# A minibinder against endoribonuclease YbeY

The target was endoribonuclease YbeY from Anaplasmataceae.

Target sequence: MIEVNIHTRGWYKLVGKPKTSAKRVIRFCLSELDITKYDPKVFVVLANDALLLELNSQYRGIHKATNVLSFSYEKLSPGCCLGEIYLSMERIAEESLEMDVAVRSHFFHMLIHGMLHILGYDHEEPEEAITMQALEVGLLAKLGIRNPYVPRET

Starting binder sequence: MTEEEYKKLLEELTQEAKDYLEKAARNKNKSDEEIEEYKEIFKKGIADYVESNPPKDPDELFTHVMGVAIPMMLALRANYYGLKGVKA

The predicted pose of the binder on its target:
């Protein structure tokens, strides 16, 4: 079960059909990783800088907004709750402009990034980062999105 | 909008958030008494927040209500399932 909640209605102006799109990306991840059979619970909250600053301060002691926050719960098992993914509208909008990528592409990337975190992937060590980024790139490619870790040529 | 329209909208949004919170609490095997206690804490939290931060329009009011509800639901789920990590 995938539940998507709108915290701020500005999301409807940022991307088309934000709840439907988020559910589709998460289902796509489950299918590509061959874990749809577990029917895991995943929560997604489409929010803003103010909420992510509050949560980042409260749960990580970092007094800054961030583009995505992931709260991991249970390990993968039938009917488990994997966790929650929180996205900031302003961070995604600003970063998309800075990186010269479509807002929708960056939104999907952040959803995939958060999904991999609640599945237990990480990027604290270089080998972990290589593995996690390779998964992100592969999943994005199947969505028709170019590798975000390769600079665009001008 | 009129003051009356504003108060009516606030009551409707508060009720939506309470229904959300009740659903989450029942999924965590909370008692009816405990659920009513959460609803009262939530109602007070919304009233206090909106009083301190008057919204400019209905979209801002929605964000204020969800800004109280969502952290409460997160805390309930984190406590029930066991929070293992928080990552960016």

All structures and binding outcomes described here were computed predictions, and none was measured in an experiment.

## The first and third helices

The first mutant changed binder tyrosine 20 to leucine and tyrosine 81 to histidine. In the first helix, Tyr20 had rested against target Asn5 and hydrogen-bonded to Glu3 and Asn5. In the third, Tyr81 had touched target Tyr73, Glu74 and Cys81. Checked in silico against the starting binder, the pair looked like an upgrade.

Leu20 only grazed target Asn5, while His81 kept the tyrosine's neighbors and added a hydrogen bond to target Glu74. That bond may have helped, but the two substitutions could not be credited separately. This mutant became the template, the best design so far, on which the next mutant was built and against which it was judged.

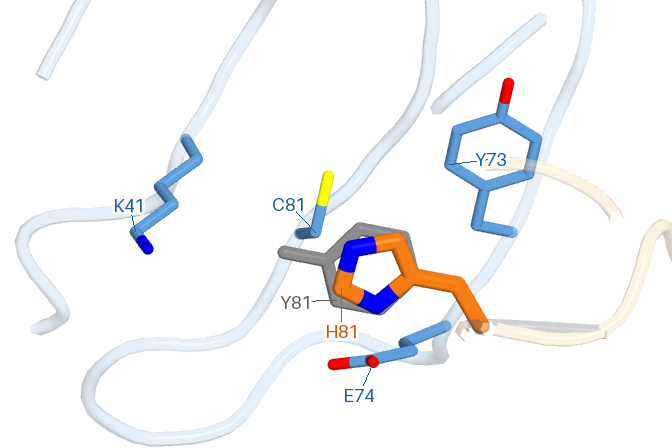
Binder tyrosine 81 to histidine, with the old side chain in gray, the new one in orange, and target Lys41, Tyr73, Glu74 and Cys81 in blue. Only one of the repeated predictions is pictured each time, with dashes for its possible hydrogen bonds; only those that persist from model to model count as bonds in the text.

The next mutant changed arginine 77 to valine in the binder's third helix. Arg77 had lain against target Phe43, Tyr73 and Glu84, forming a salt bridge with the glutamate. Against the template, the mutant was predicted to be a far poorer binder.

It could not be placed reliably on the target, so its contacts were uncertain. A short, uncharged valine probably replaced neither the arginine's reach along the aromatic rings nor its charge pairing. Arg77 was kept.

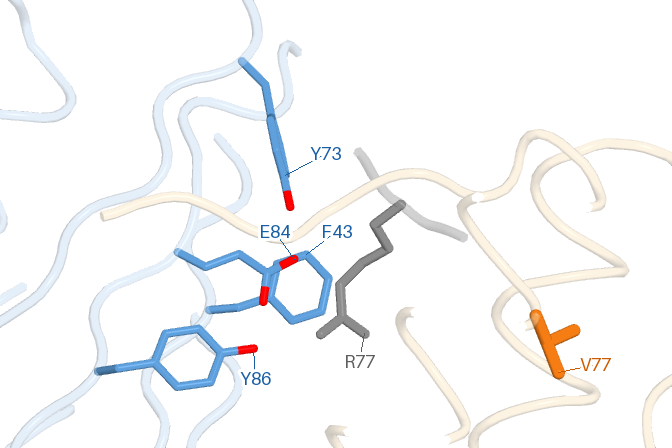
Binder arginine 77 to valine, with the mutant laid onto the template's pose beside target Phe43, Tyr73, Glu84 and Tyr86.

Earlier in the same helix, binder threonine 63 was changed to tyrosine. Thr63 had hydrogen-bonded to the backbone of target His7. The substitution left the binder's predicted hold much looser.

Tyr63 leaned on target Ile6 and Arg9, but the hydrogen bond was gone. Binder Phe62 also lost its packing with target Ile6 and His7, as did binder Asp59 with target Arg9. The bulky ring seemed to have displaced its neighbors, and the template kept threonine.

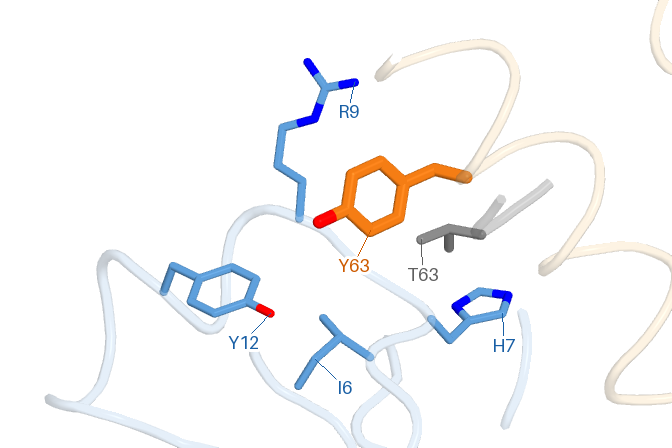
Binder threonine 63 to tyrosine, with the template laid onto the mutant's pose beside target Ile6, His7, Arg9 and Tyr12.

A double mutant changed binder threonine 63 to isoleucine and leucine 83 to phenylalanine. Thr63 had supplied the bond to target His7, and Leu83, in the loop after the third helix, had sat among target Tyr59, Phe71 and Tyr73. When the pair was modeled, the complex was strongly destabilized.

Phe83 met the same aromatic residues, whereas Ile63 only brushed target His7 and Thr8. Binder Asp59 lost its salt bridge and packing with target Arg9, and binder Pro71 left target Leu51. Isoleucine is branched like threonine but lacks the hydroxyl, so both position 63 mutants were consistent with a need for a short hydrogen-bonding side chain. Phe83 may also have contributed, and neither substitution was retained.

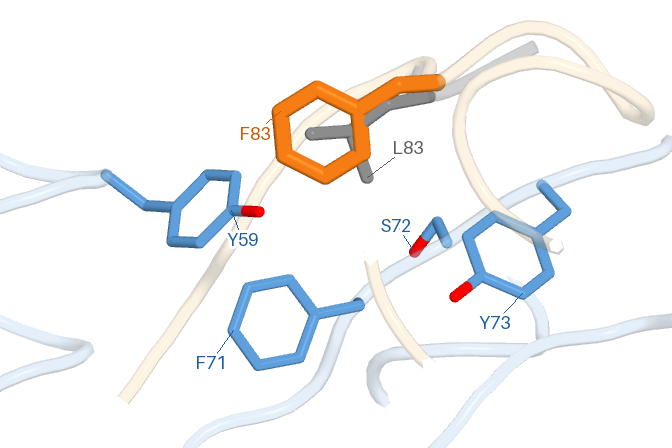
Binder leucine 83 to phenylalanine, with target Tyr59, Phe71, Ser72 and Tyr73.

## The helical scaffold and the edges of the interface

In the binder's second helix, serine 52 was changed to lysine. Ser52 had made no lasting contact with the target. With lysine there, the modeled complex seemed just as tightly bound.

Lys52 found no steady partner either, which probably explained why the added length and charge mattered so little. The template stayed as it was.

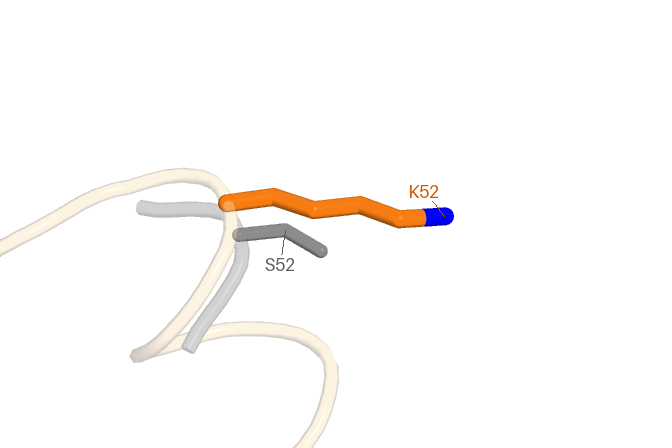
Binder serine 52 to lysine, with no target residue near enough to be drawn.

The next substitution was binder leucine 20 to methionine, where Leu20 had made only glancing contact with target Asn5. Checked computationally, it looked like an upgrade.

Met20 touched that asparagine just as lightly, so the contacts did not explain the gain. A flexible, unbranched side chain may simply have settled more easily at this edge. Met20 joined His81 in the template.

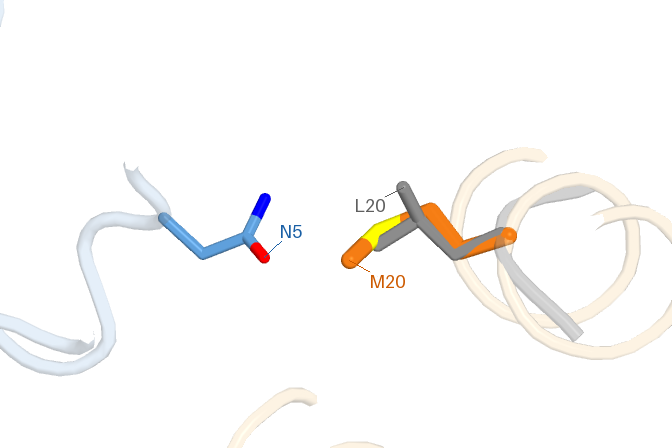
Binder leucine 20 to methionine, with target Asn5.

Two substitutions in the binder's third helix followed, methionine 66 to arginine and histidine 81 back to tyrosine. Met66 had rested on target His7, while His81 had touched target Tyr73, Glu74 and Cys81 and hydrogen-bonded to the glutamate. Against the template, binding was predicted to be essentially unchanged.

Arg66 still met target His7 and added a hydrogen bond to the backbone of target Ile6. Tyr81 kept the packing but lost the bond to target Glu74. Elsewhere, binder Thr63 gained packing and a hydrogen bond with target Thr8, and binder Val86 reached target Leu69. Gains and losses may have canceled, or all may have been small. Neither substitution was carried forward.

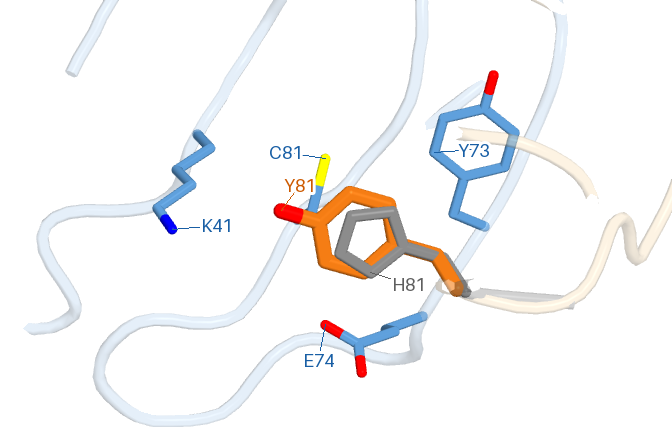
Binder histidine 81 to tyrosine, with target Lys41, Tyr73, Glu74 and Cys81.

## Around the target's charged residues

Binder aspartate 59 was changed to glycine together with glycine 85 to lysine. Asp59, early in the third helix, had lain against target Arg9 in a salt bridge. Gly85, in the short terminal strand, had shared a backbone hydrogen bond with target Ser72. The pair left the computed hold on the target far looser.

Lys85 preserved the backbone bond, and the backbone of binder Lys87 gained a hydrogen bond to target Ser70, but Gly59 had no stable contact. Losing the salt bridge and placing flexible glycine in a helix was a plausible cause, although the lysine's share was not isolated. Both were set aside.

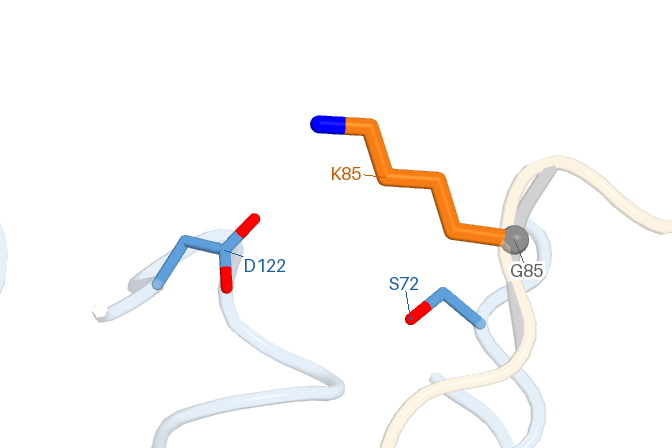
Binder glycine 85 to lysine, with target Ser72 and Asp122.

Another mutant combined binder methionine 20 to glutamate with leucine 83 to phenylalanine. Met20 had grazed target Asn5, and Leu83 had nestled against target Tyr59, Phe71 and Tyr73. When this mutant was modeled, the complex was destabilized.

Glu20 brought a negative charge close to target Glu3, suggesting repulsion. Phe83 kept the leucine's partners, and binder Val86 picked up target Leu69. Because Phe83 had again come with a second substitution, a cost from its larger ring remained possible. The template kept Met20 and Leu83.

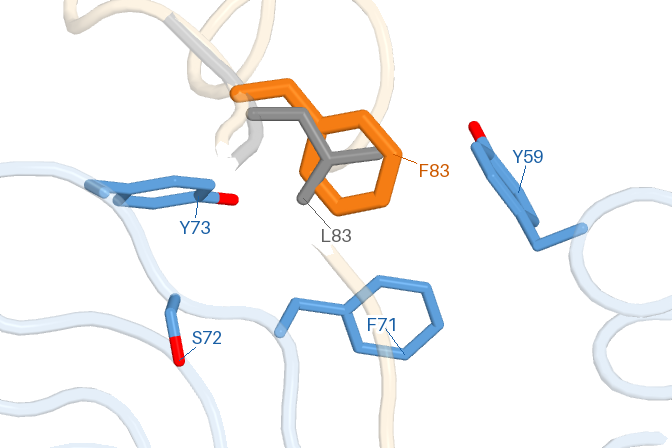
Binder leucine 83 to phenylalanine, beside target Tyr59, Phe71, Ser72 and Tyr73.

Next came binder arginine 77 to tryptophan with alanine 88 to serine. Arg77 had paired with target Glu84 and lain along Phe43 and Tyr73. Ala88, the binder's terminal residue, had hydrogen-bonded through its backbone to target His113, His117 and His123. With both substitutions, the predicted complex seemed much more loosely bound.

Trp77 still touched the two aromatic rings but lost target Glu84, and binder Ala78 lost target Tyr73. Ser88 kept the histidine bonds and added others to target Thr66 and the backbone of Val68, while binder Met20 settled closer to target Asn5. Given the earlier valine mutant, the loss of arginine was the likelier cause: aromatic bulk apparently could not replace the salt bridge. Neither substitution was kept.

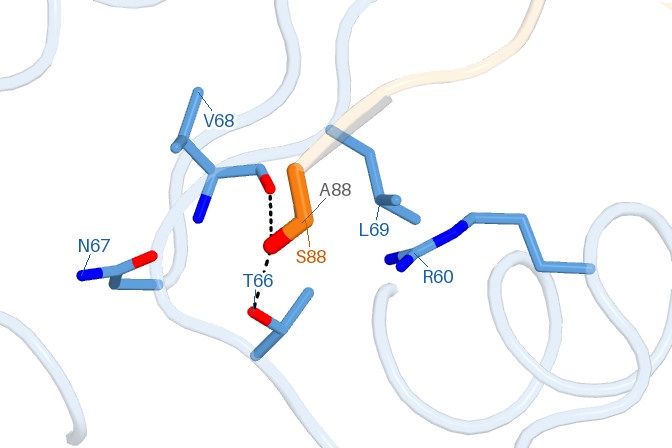
Binder alanine 88 to serine, with target Arg60, Thr66, Asn67, Val68 and Leu69.

## From the first helix to the terminal strand

In the binder's first helix, lysine 28 was changed to leucine. Lys28 had had no persistent partner on the target. Checked in silico, the mutant looked like an improvement on the template.

Leu28 had no such partner either, but binder Leu74 now touched target Glu84, and binder Val86 touched target Leu69. The effect was presumably indirect, perhaps because leucine favors helices and could steady the binder's fold, though the contacts did not establish this. Leu28 entered the template.

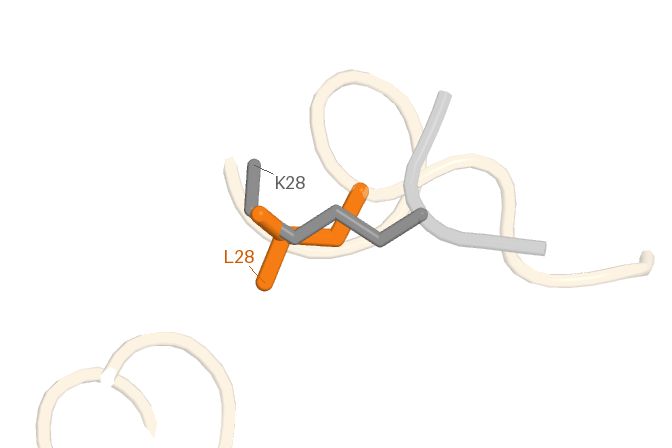
Binder lysine 28 to leucine, with no target residue close enough to be shown.

In the terminal strand, binder glycine 85 was changed to threonine. Gly85 had paired with the backbone of target Ser72. Against the new template, the mutant was predicted to bind about equally well.

Thr85 made the same hydrogen bond, while binder Leu74 lost its contact with target Glu84. Strand pairing uses main-chain atoms, which probably explained why a side chain could be added with little effect. Gly85 remained.

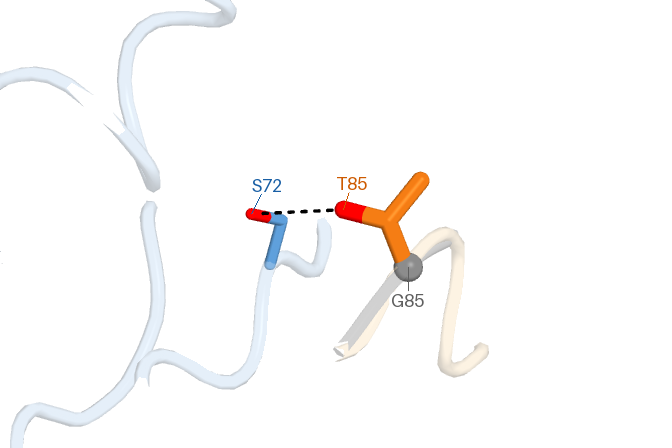
Binder glycine 85 to threonine, with target Ser72.

At the binder's tip, alanine 88 was changed to histidine. In this template, the Ala88 backbone had hydrogen-bonded to target His113 and His117. The substitution left the predicted hold about as it was.

His88 kept those bonds and added one from its backbone to target His123 and one from its side chain to target Thr66. Binder Val86, however, lost target Leu69. Polar bonds at a chain end may barely repay the cost of displacing water, and the template kept alanine.

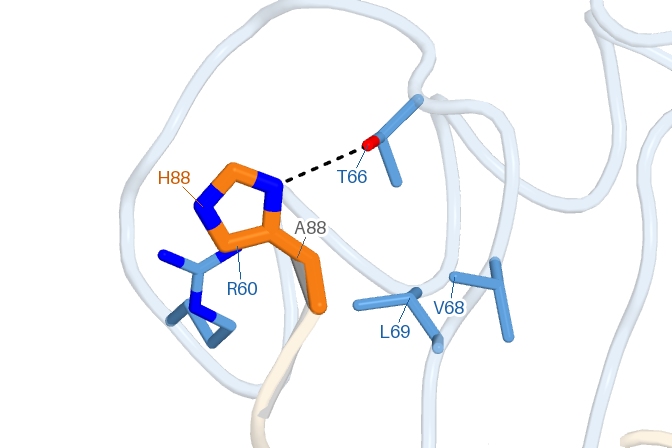
Binder alanine 88 to histidine, with target Arg60, Thr66, Val68 and Leu69.

Binder serine 52 to aspartate was then paired with lysine 84 to arginine. Ser52 had lacked any steady target contact, while Lys84, in the strand, had paired with the backbone of target Ser72 and touched Ser72 and Tyr73. When the pair was modeled, the stability of the complex was essentially unaffected.

Asp52 likewise found no partner. Arg84 kept the lysine's contacts, reached target Lys75 and hydrogen-bonded to the backbone of target Tyr73. These additions may have been too exposed to count for much, and neither substitution was adopted.

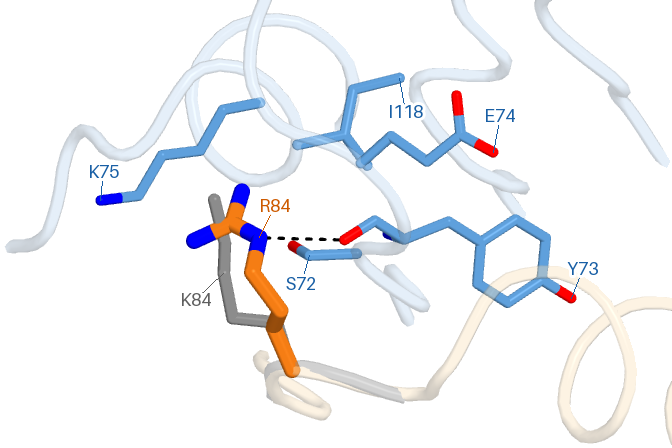
Binder lysine 84 to arginine, with target Ser72, Tyr73, Glu74, Lys75 and Ile118.

Another mutant changed binder glycine 85 to tyrosine, where the glycine had offered only its backbone bond to target Ser72. With tyrosine, the computed complex seemed about as tightly bound as before.

Tyr85 preserved that bond, added packing and another hydrogen bond with target Ser72, and bonded to the backbones of target His117, Ile118 and Gly120. Binder Leu74 lost target Glu84, and binder Val86 lost target Leu69, which may have offset the gains. As with threonine, the backbone pairing seemed to matter more than the side chain, and glycine stayed.

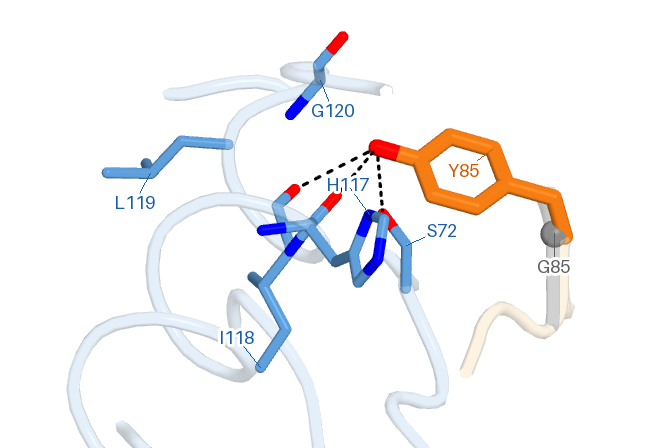
Binder glycine 85 to tyrosine, with target Ser72, His117, Ile118, Leu119 and Gly120.

## The interface as a whole

The best design of the series carried tyrosine 20 to methionine, lysine 28 to leucine and tyrosine 81 to histidine. It was predicted to be a far better binder than the starting design, and its interface was modeled with confidence.

Final binder sequence: MTEEEYKKLLEELTQEAKDMLEKAARNLNKSDEEIEEYKEIFKKGIADYVESNPPKDPDELFTHVMGVAIPMMLALRANYHGLKGVKA

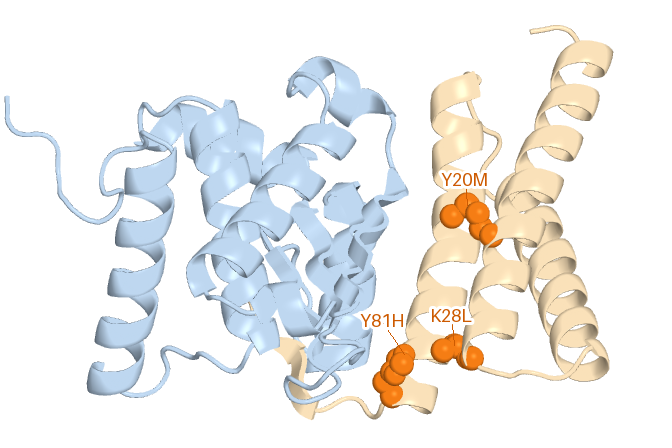
The final complex, with the target in pale blue, the binder in pale orange, and the side chains that differ from the start as orange spheres.

The predictions favored a binder whose third helix and terminal strand carried the interface. Along the helix, they favored a long, positive Arg77 against target Glu84 and its aromatic neighbors, and a small, hydroxyl-bearing Thr63 at the backbone of target His7. Less directly, they supported an acidic Asp59 opposite target Arg9. Binder Phe62, Ile70 and Leu74 supplied hydrophobic packing but were never varied, and binder Leu83 sat among target Tyr59, Phe71 and Tyr73. Binder residues 84, 85 and 87 paired with the target backbone at Ser72 and Ser70, and Lys87 also formed salt bridges with target Asp122 and Glu124.

At the binder's periphery, the predictions favored methionine over leucine at position 20 and leucine over lysine at 28. Histidine fitted at 81, although its separate benefit was not shown. Extra side-chain contacts at 84, 85 and 88 brought no evident gain. The predictions argued most clearly against replacing Arg77 or putting a bulky residue at 63. On the weaker evidence of double mutants, they also argued against glycine at 59, an acid at 20 near target Glu3, and possibly phenylalanine at 83.